# Editing a minibinder against a Nakamurella three-helix bundle protein

The target was a three-helix bundle dimerization domain-containing protein from Nakamurella sp.

Target sequence: MQNVDATAHEAREIDEVMARLRERFPTVGAERIRGVVEEEHRAFDGRPIRDFVPVFVERAAIERLRRPAA

Starting minibinder: PARRAMSARQLARRRRLIARAKRLLQQVLEEVLEEEEDPDAADLAEIYDVVTEFLREIEQGPADEDDEARLSRIRSKFRRRLRKVLRRRAAQ

Folding the sequences together gives this model.
Amino acid sequence: MQNVDATAHEAREIDEVMARLRERFPTVGAERIRGVVEEEHRAFDGRPIRDFVPVFVERAAIERLRRPAA
Amino acid sequence: PARRAMSARQLARRRRLIARAKRLLQQVLEEVLEEEEDPDAADLAEIYDVVTEFLREIEQGPADEDDEARLSRIRSKFRRRLRKVLRRRAAQ
Repeated sequence: MQNVDATAHEAREIDEVMARLRERFPTVGAERIRGVVEEEHRAFDGRPIRDFVPVFVERAAIERLRRPAA
Repeated sequence: PARRAMSARQLARRRRLIARAKRLLQQVLEEVLEEEEDPDAADLAEIYDVVTEFLREIEQGPADEDDEARLSRIRSKFRRRLRKVLRRRAAQ
């Protein structure tokens, strides 16, 4: 049986990433933040090592959100 | 002859060591990423591979190595490796 608790834990961590990013980027819309986070999170689909996924997602999202929309 | 068989107690200790190592690597990763400019996608992919490499190193380390010494060595080596990845791009 797969570890369902680990999957739920990862989802909660991703929600926390979104909450932190809303505080860090108050001028960026919540839908933009969610879209960026979800896109970066999907980049790790199928990868076997999950323990650091939220850290990688948060840093990738920060890099994208710091750039001006131009 | 190889001594690859491990007792249940030894296996449990190894699992705890691996769990400790994962927490340690995450802490180091967060520290280094706070110090450096935000990595791009190529940097993150390389860092993911480095994490995978170090988790394997922990599993492959000598069975008789002291756990604290192994974790200390891994912490130092991982931190240096992460900084090399990130600062290599900044220097170029």

Every structure and effect on binding described here came from computation, not from experiment.

## Round 1: Glu30 to Pro, Leu33 to Ile, Tyr48 to Gln

Changing the binder's Glu30 to Pro, Leu33 to Ile and Tyr48 to Gln was predicted to destabilize the complex, so the starting design remained the baseline. In helix 1, Glu30 had rested on target Val55 and Leu33 on target Arg59. Tyr48, in helix 2, had lain against the target's Phe44, Arg47, Ile49 and Phe56 and hydrogen-bonded to the Ile49 backbone.

The edited binder could not be placed reliably. Losing the aromatic ring and putting proline in a helix were both plausible causes.

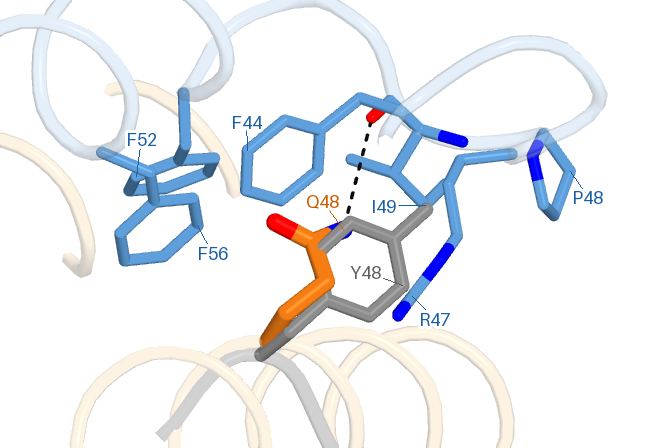
Tyr48 to Gln near target Phe44, Arg47, Ile49 and Phe56, with the old side chain gray, the new one orange and target residues blue. Only one of the repeated predictions is pictured each time, with dashes for its possible hydrogen bonds; only those that persist from model to model count as bonds in the text.

## Round 2: Pro39 to Leu, Val51 to Thr, Thr52 to Glu

With Pro39 changed to Leu, Val51 to Thr and Thr52 to Glu, predicted binding was much stronger, and this design became the baseline. Leu39 in the loop and Thr51 in helix 2 kept their predecessors' partners, target Arg59 and Phe52 respectively. Binder Thr52 had only grazed target Ile49, whereas Glu52 lay along the target's Pro48 and Ile49 and formed a salt bridge with its Arg47.

Glutamate seemed well suited to that target loop, offering methylenes for packing and a carboxylate for the arginine, although its contribution was not isolated. Elsewhere, target Arg59 traded a salt bridge with binder Asp38 for backbone hydrogen bonds with binder Leu33 and Glu36.

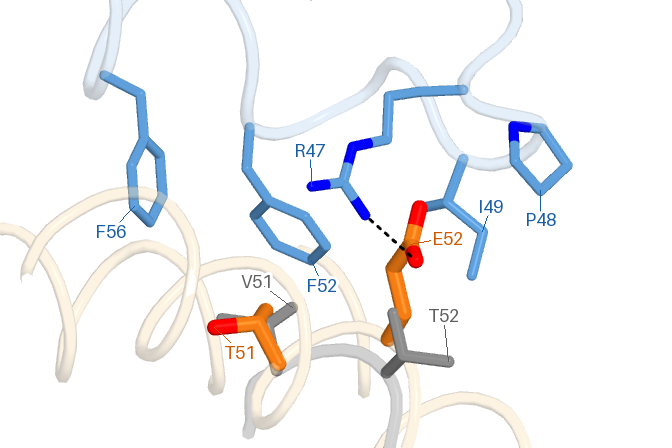
Thr52 to Glu and Val51 to Thr, with target Arg47, Pro48, Ile49 and Phe52.

## Round 3: Asp49 to Tyr

The helix 2 edit Asp49 to Tyr was predicted to be damaging and was dropped. Aspartate had formed a salt bridge with target Arg47. Tyrosine leaned on that arginine and hydrogen-bonded to it, but binder Glu52 lost its own bridge to Arg47. The bulky ring may have disturbed the arrangement around the arginine.

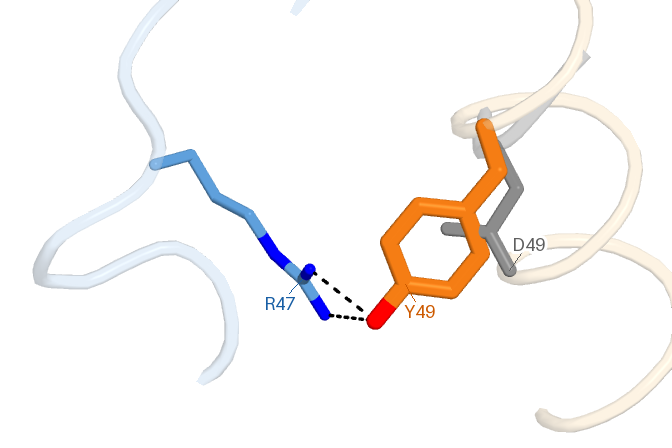
Asp49 to Tyr beside target Arg47.

## Round 4: Tyr48 to Trp

Enlarging binder Tyr48 to Trp weakened predicted binding, and tyrosine stayed. The indole still reached target Phe44, Phe52, Val53 and Phe56, but gave up the contact with target Arg47 and the hydrogen bond to the target's Ile49 backbone. Binder Asp49 and Glu52 also lost their salt bridges to Arg47. The site apparently suited tyrosine's particular shape and hydroxyl better than a larger aromatic surface.

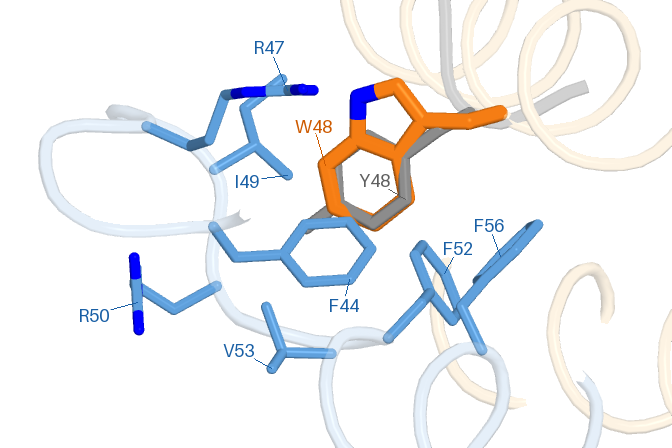
Tyr48 to Trp among target Phe44, Arg47, Ile49, Phe52, Val53 and Phe56.

## Round 5: Lys22 to Arg, Leu33 to Val, Tyr48 to Thr

Together, Lys22 to Arg, Leu33 to Val and Tyr48 to Thr were predicted to destabilize the complex severely, and none was kept. In the baseline, Lys22 of helix 1 paired with target Asp51, Leu33 made a backbone hydrogen bond to target Arg59, and Tyr48 sat among the target's aromatic rings. No trustworthy arrangement emerged for the variant. Threonine was probably too small to replace tyrosine, though the other edits may have shared the blame.

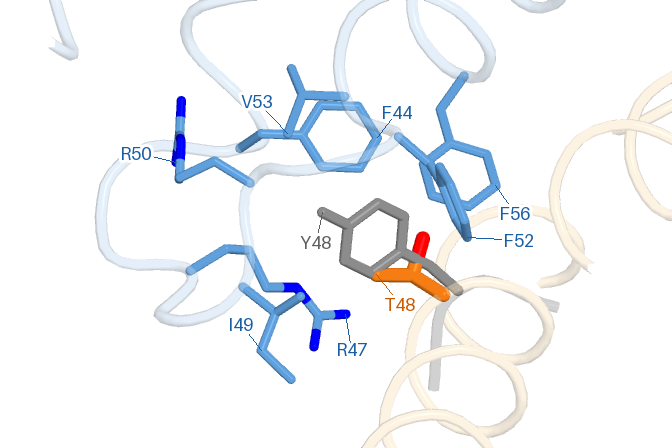
Tyr48 to Thr, with target Phe44, Arg47, Ile49, Phe52 and Phe56.

## Round 6: Asp49 to Glu

When binder Asp49 was lengthened to Glu, predicted binding was weaker, leaving the baseline unchanged. Despite having the same charge, glutamate only brushed target Arg47 instead of forming a salt bridge. Binder Tyr48 also lost contact with target Phe52, and binder Asp38 its bridge to target Arg67. The extra methylene presumably put the carboxylate out of position.

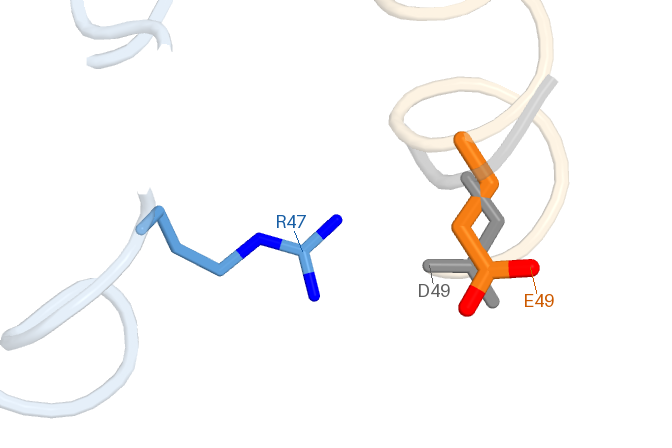
Asp49 to Glu next to target Arg47.

## Round 7: Glu37 to Trp

The loop edit Glu37 to Trp was predicted to be tolerated, with no clear gain, and was not carried forward. Glutamate had made only glancing contact with target Arg59 and Glu63. Trp37 made a backbone hydrogen bond to Arg59 while binder Glu36 lost its own, which looked like an even exchange.

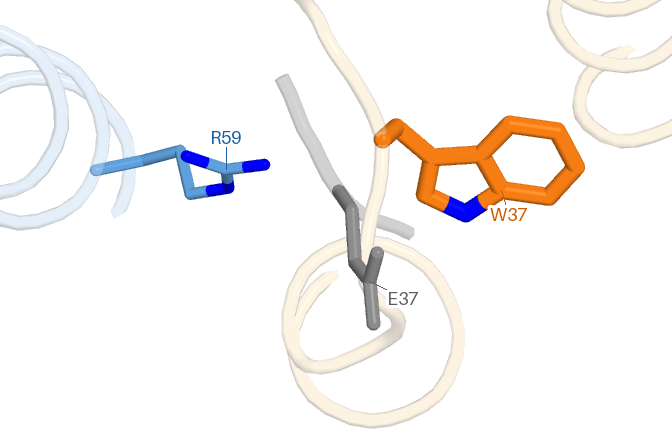
Glu37 to Trp near target Arg59.

## Round 8: Leu33 to Phe

Changing Leu33 to Phe in helix 1 was predicted to stabilize the complex, and the edit joined the baseline. Phenylalanine preserved the backbone hydrogen bond to target Arg59 and added packing against the target's Val55, Phe56 and Arg59, although binder Gln26 lost its contact with Val55. The ring probably covered nonpolar surface on the target helix that leucine had left open.

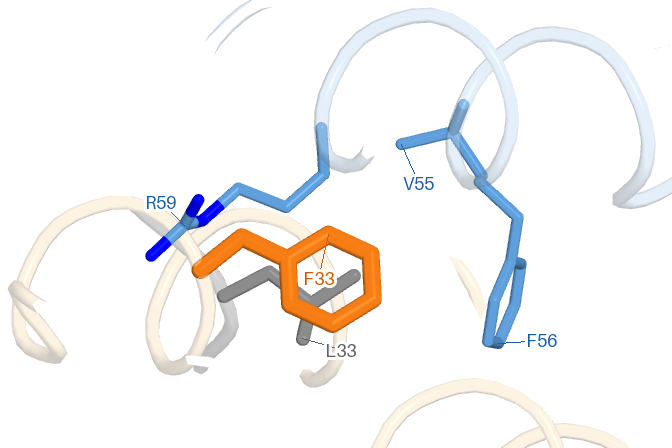
Leu33 to Phe, with target Val55, Phe56 and Arg59.

## Round 9: Leu29 to Ile, Glu52 to Ser

Pairing Leu29 to Ile with Glu52 to Ser gave weaker predicted binding, so both were discarded. In helix 1, Ile29 retained target Phe52 and Phe56 and picked up Val55. Ser52, however, lost the salt bridge to target Arg47 and the packing against target Pro48, and scarcely reached target Ile49. Binder Tyr48 also parted from target Phe52 and Val53. Serine seemed the likelier cause, but the edits were not separated.

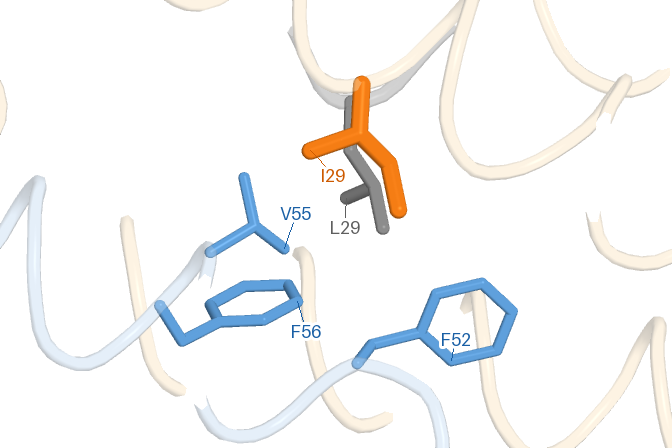
Leu29 to Ile beside target Phe52, Val55 and Phe56.

## Round 10: Gln26 to Tyr, Tyr48 to Gly

The combination of Gln26 to Tyr and Tyr48 to Gly was predicted to be highly damaging, and the baseline stood. Tyr26, in helix 1, touched target Val55 as well as the Phe52 that glutamine had contacted. Gly48 was left with only faint contact to target Arg47 and Phe56, and no hydrogen bond. The emptied site most likely explained the loss, perhaps compounded by glycine's poor helix propensity.

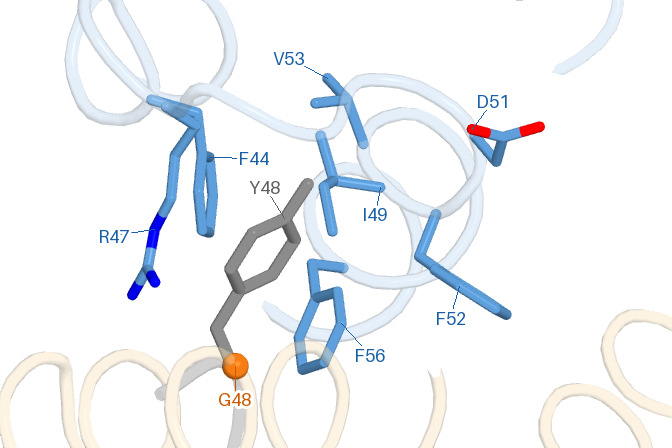
Tyr48 to Gly, with target Phe44, Arg47, Phe52, Val53 and Phe56.

## Round 11: Leu55 to Glu

In helix 2, Leu55 to Glu was predicted to destabilize the complex and was set aside. Leucine had covered target Ile49 and Phe52. Glutamate held on to Ile49 alone and brought its negative charge close to target Asp51, so lost hydrophobic contact and repulsion probably both contributed.

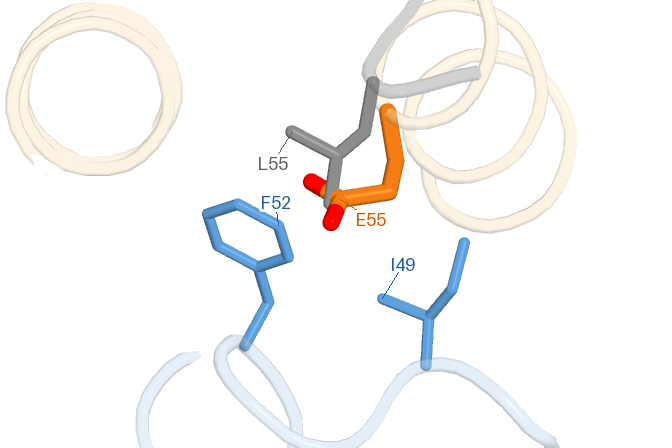
Leu55 to Glu near target Ile49 and Phe52.

## Round 12: Glu30 to Gln, Leu44 to Phe, Thr51 to His

After Glu30 to Gln, Leu44 to Phe and Thr51 to His, predicted binding was far weaker, and the baseline was retained. Binder position 30 skimmed target Val55 either way. In helix 2, Phe44 kept leucine's contact with target Ala60 but exchanged target Phe56 for Arg59, while His51 reached target Phe56 in addition to Phe52.

Although helix 1 gained contact with target Val55, binder Lys22 and Tyr48 both came away from target Phe52. The larger side chains may have shifted how the helices sat, but no single edit could be blamed.

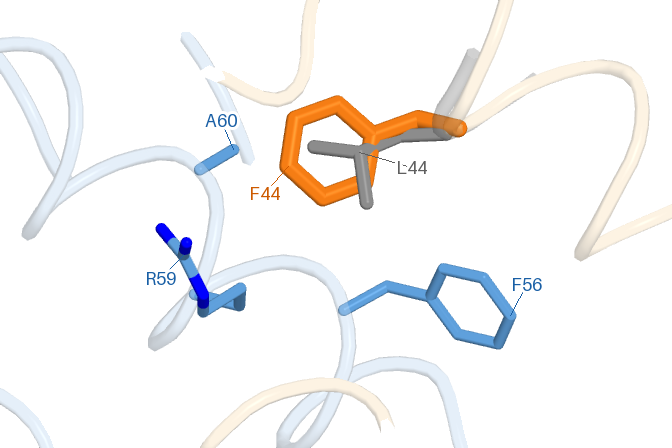
Leu44 to Phe, with target Phe56, Arg59 and Ala60.

## Round 13: Leu25 to Met

Leu25 to Met, in helix 1, was predicted to be advantageous and entered the baseline. Both side chains rested against target Phe52, so the contacts did not explain the gain. Flexible, unbranched methionine may simply have fitted the ring more closely.

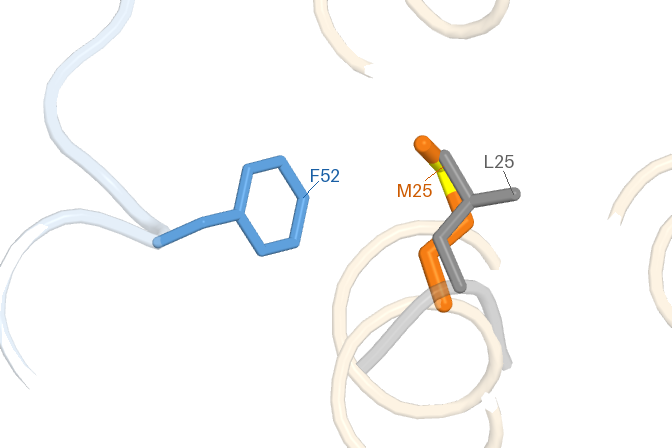
Leu25 to Met beside target Phe52.

## Round 14: Ala42 to Gly, Ile47 to Leu

The helix 2 edits Ala42 to Gly and Ile47 to Leu strengthened predicted binding, and both were carried forward. Position 42 had no persistent contact with the target before or after, and Leu47 met target Phe56 as isoleucine had. The contacts therefore revealed neither the cause nor the edit responsible.

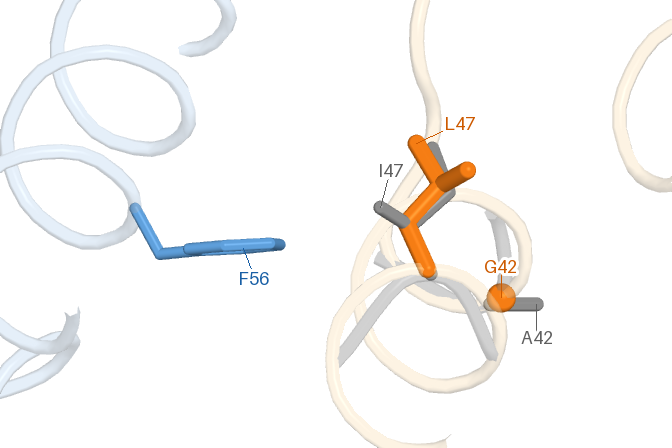
Ile47 to Leu and Ala42 to Gly, with target Phe56.

## Round 15: Asp49 to Asn

Changing binder Asp49 to Asn left predicted binding about the same, and the baseline kept aspartate. A hydrogen bond replaced the salt bridge to target Arg47. Taken with the tyrosine and glutamate results, this suggested that a short polar side chain mattered more here than a negative charge.

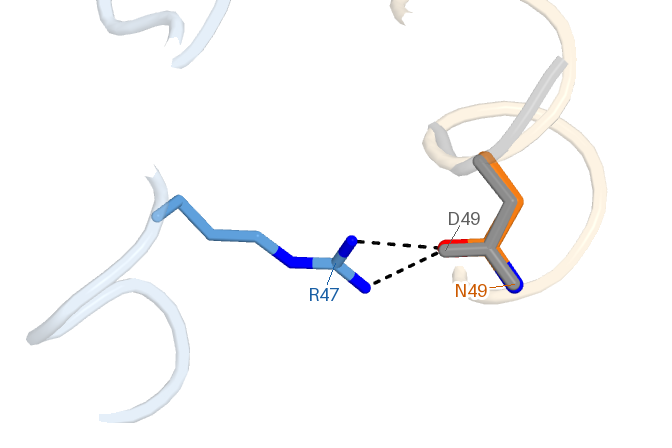
Asp49 to Asn next to target Arg47.

## Round 16: Asp38 to Gly, Glu52 to Ser

Trimming Asp38 to Gly and Glu52 to Ser was predicted to be damaging, and neither edit was adopted. In the binder's loop, glycine removed an unfavorable approach to target Glu63 but also the salt bridge to target Arg66. Ser52 again gave up the bridge to target Arg47 and most of the nearby packing. Both designs containing Ser52 had fared worse, which implicated it without isolating it.

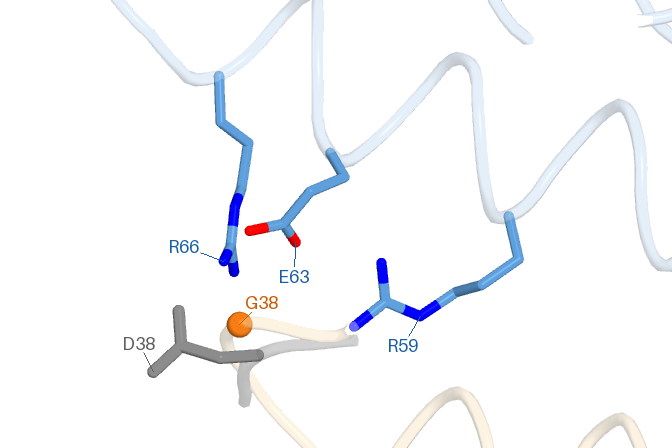
Asp38 to Gly near target Arg59, Glu63 and Arg66.

## The final design

The best design was the baseline from round 14, with far stronger predicted binding than the start. It carried Leu25 to Met, Leu33 to Phe, Pro39 to Leu, Ala42 to Gly, Ile47 to Leu, Val51 to Thr and Thr52 to Glu.

Final sequence: PARRAMSARQLARRRRLIARAKRLMQQVLEEVFEEEEDLDAGDLAELYDVTEEFLREIEQGPADEDDEARLSRIRSKFRRRLRKVLRRRAAQ

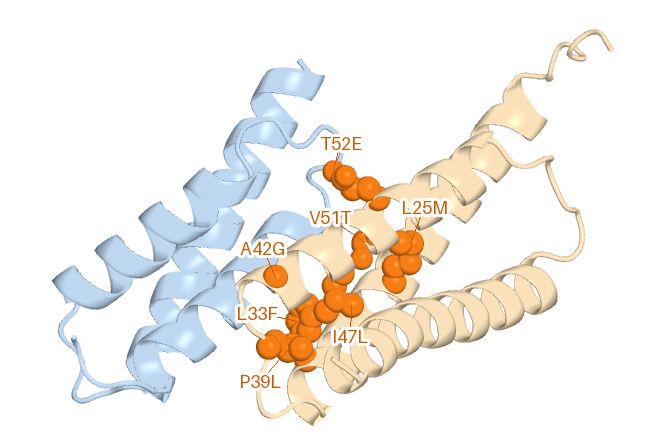
The whole final complex, with the target pale blue, the binder pale orange and side chains that differ from the start as orange spheres.

## What this target wants from a binder

The predictions favored close nonpolar cover for the target's Phe52, Val55 and Phe56, supplied by binder Met25, Leu29, Phe33, Leu44 and Leu47. Of these, Met25 and Phe33 each helped as a single edit. Binder Tyr48 appeared central, combining aromatic packing with a hydrogen bond to the target backbone, and every design that replaced it fared worse.

Around that core, the favored designs met target Arg47 with a short polar residue at binder position 49 and glutamate at 52. They also paired binder Lys22 with target Asp51 and binder Asp38 with target Arg66, and kept hydrophobic Leu55 against target Ile49.

The predictions argued against longer side chains at binder position 49 and an acid at 55. Less certainly, because those edits came in combinations, they also disfavored serine at 52 and added bulk at 44 and 51.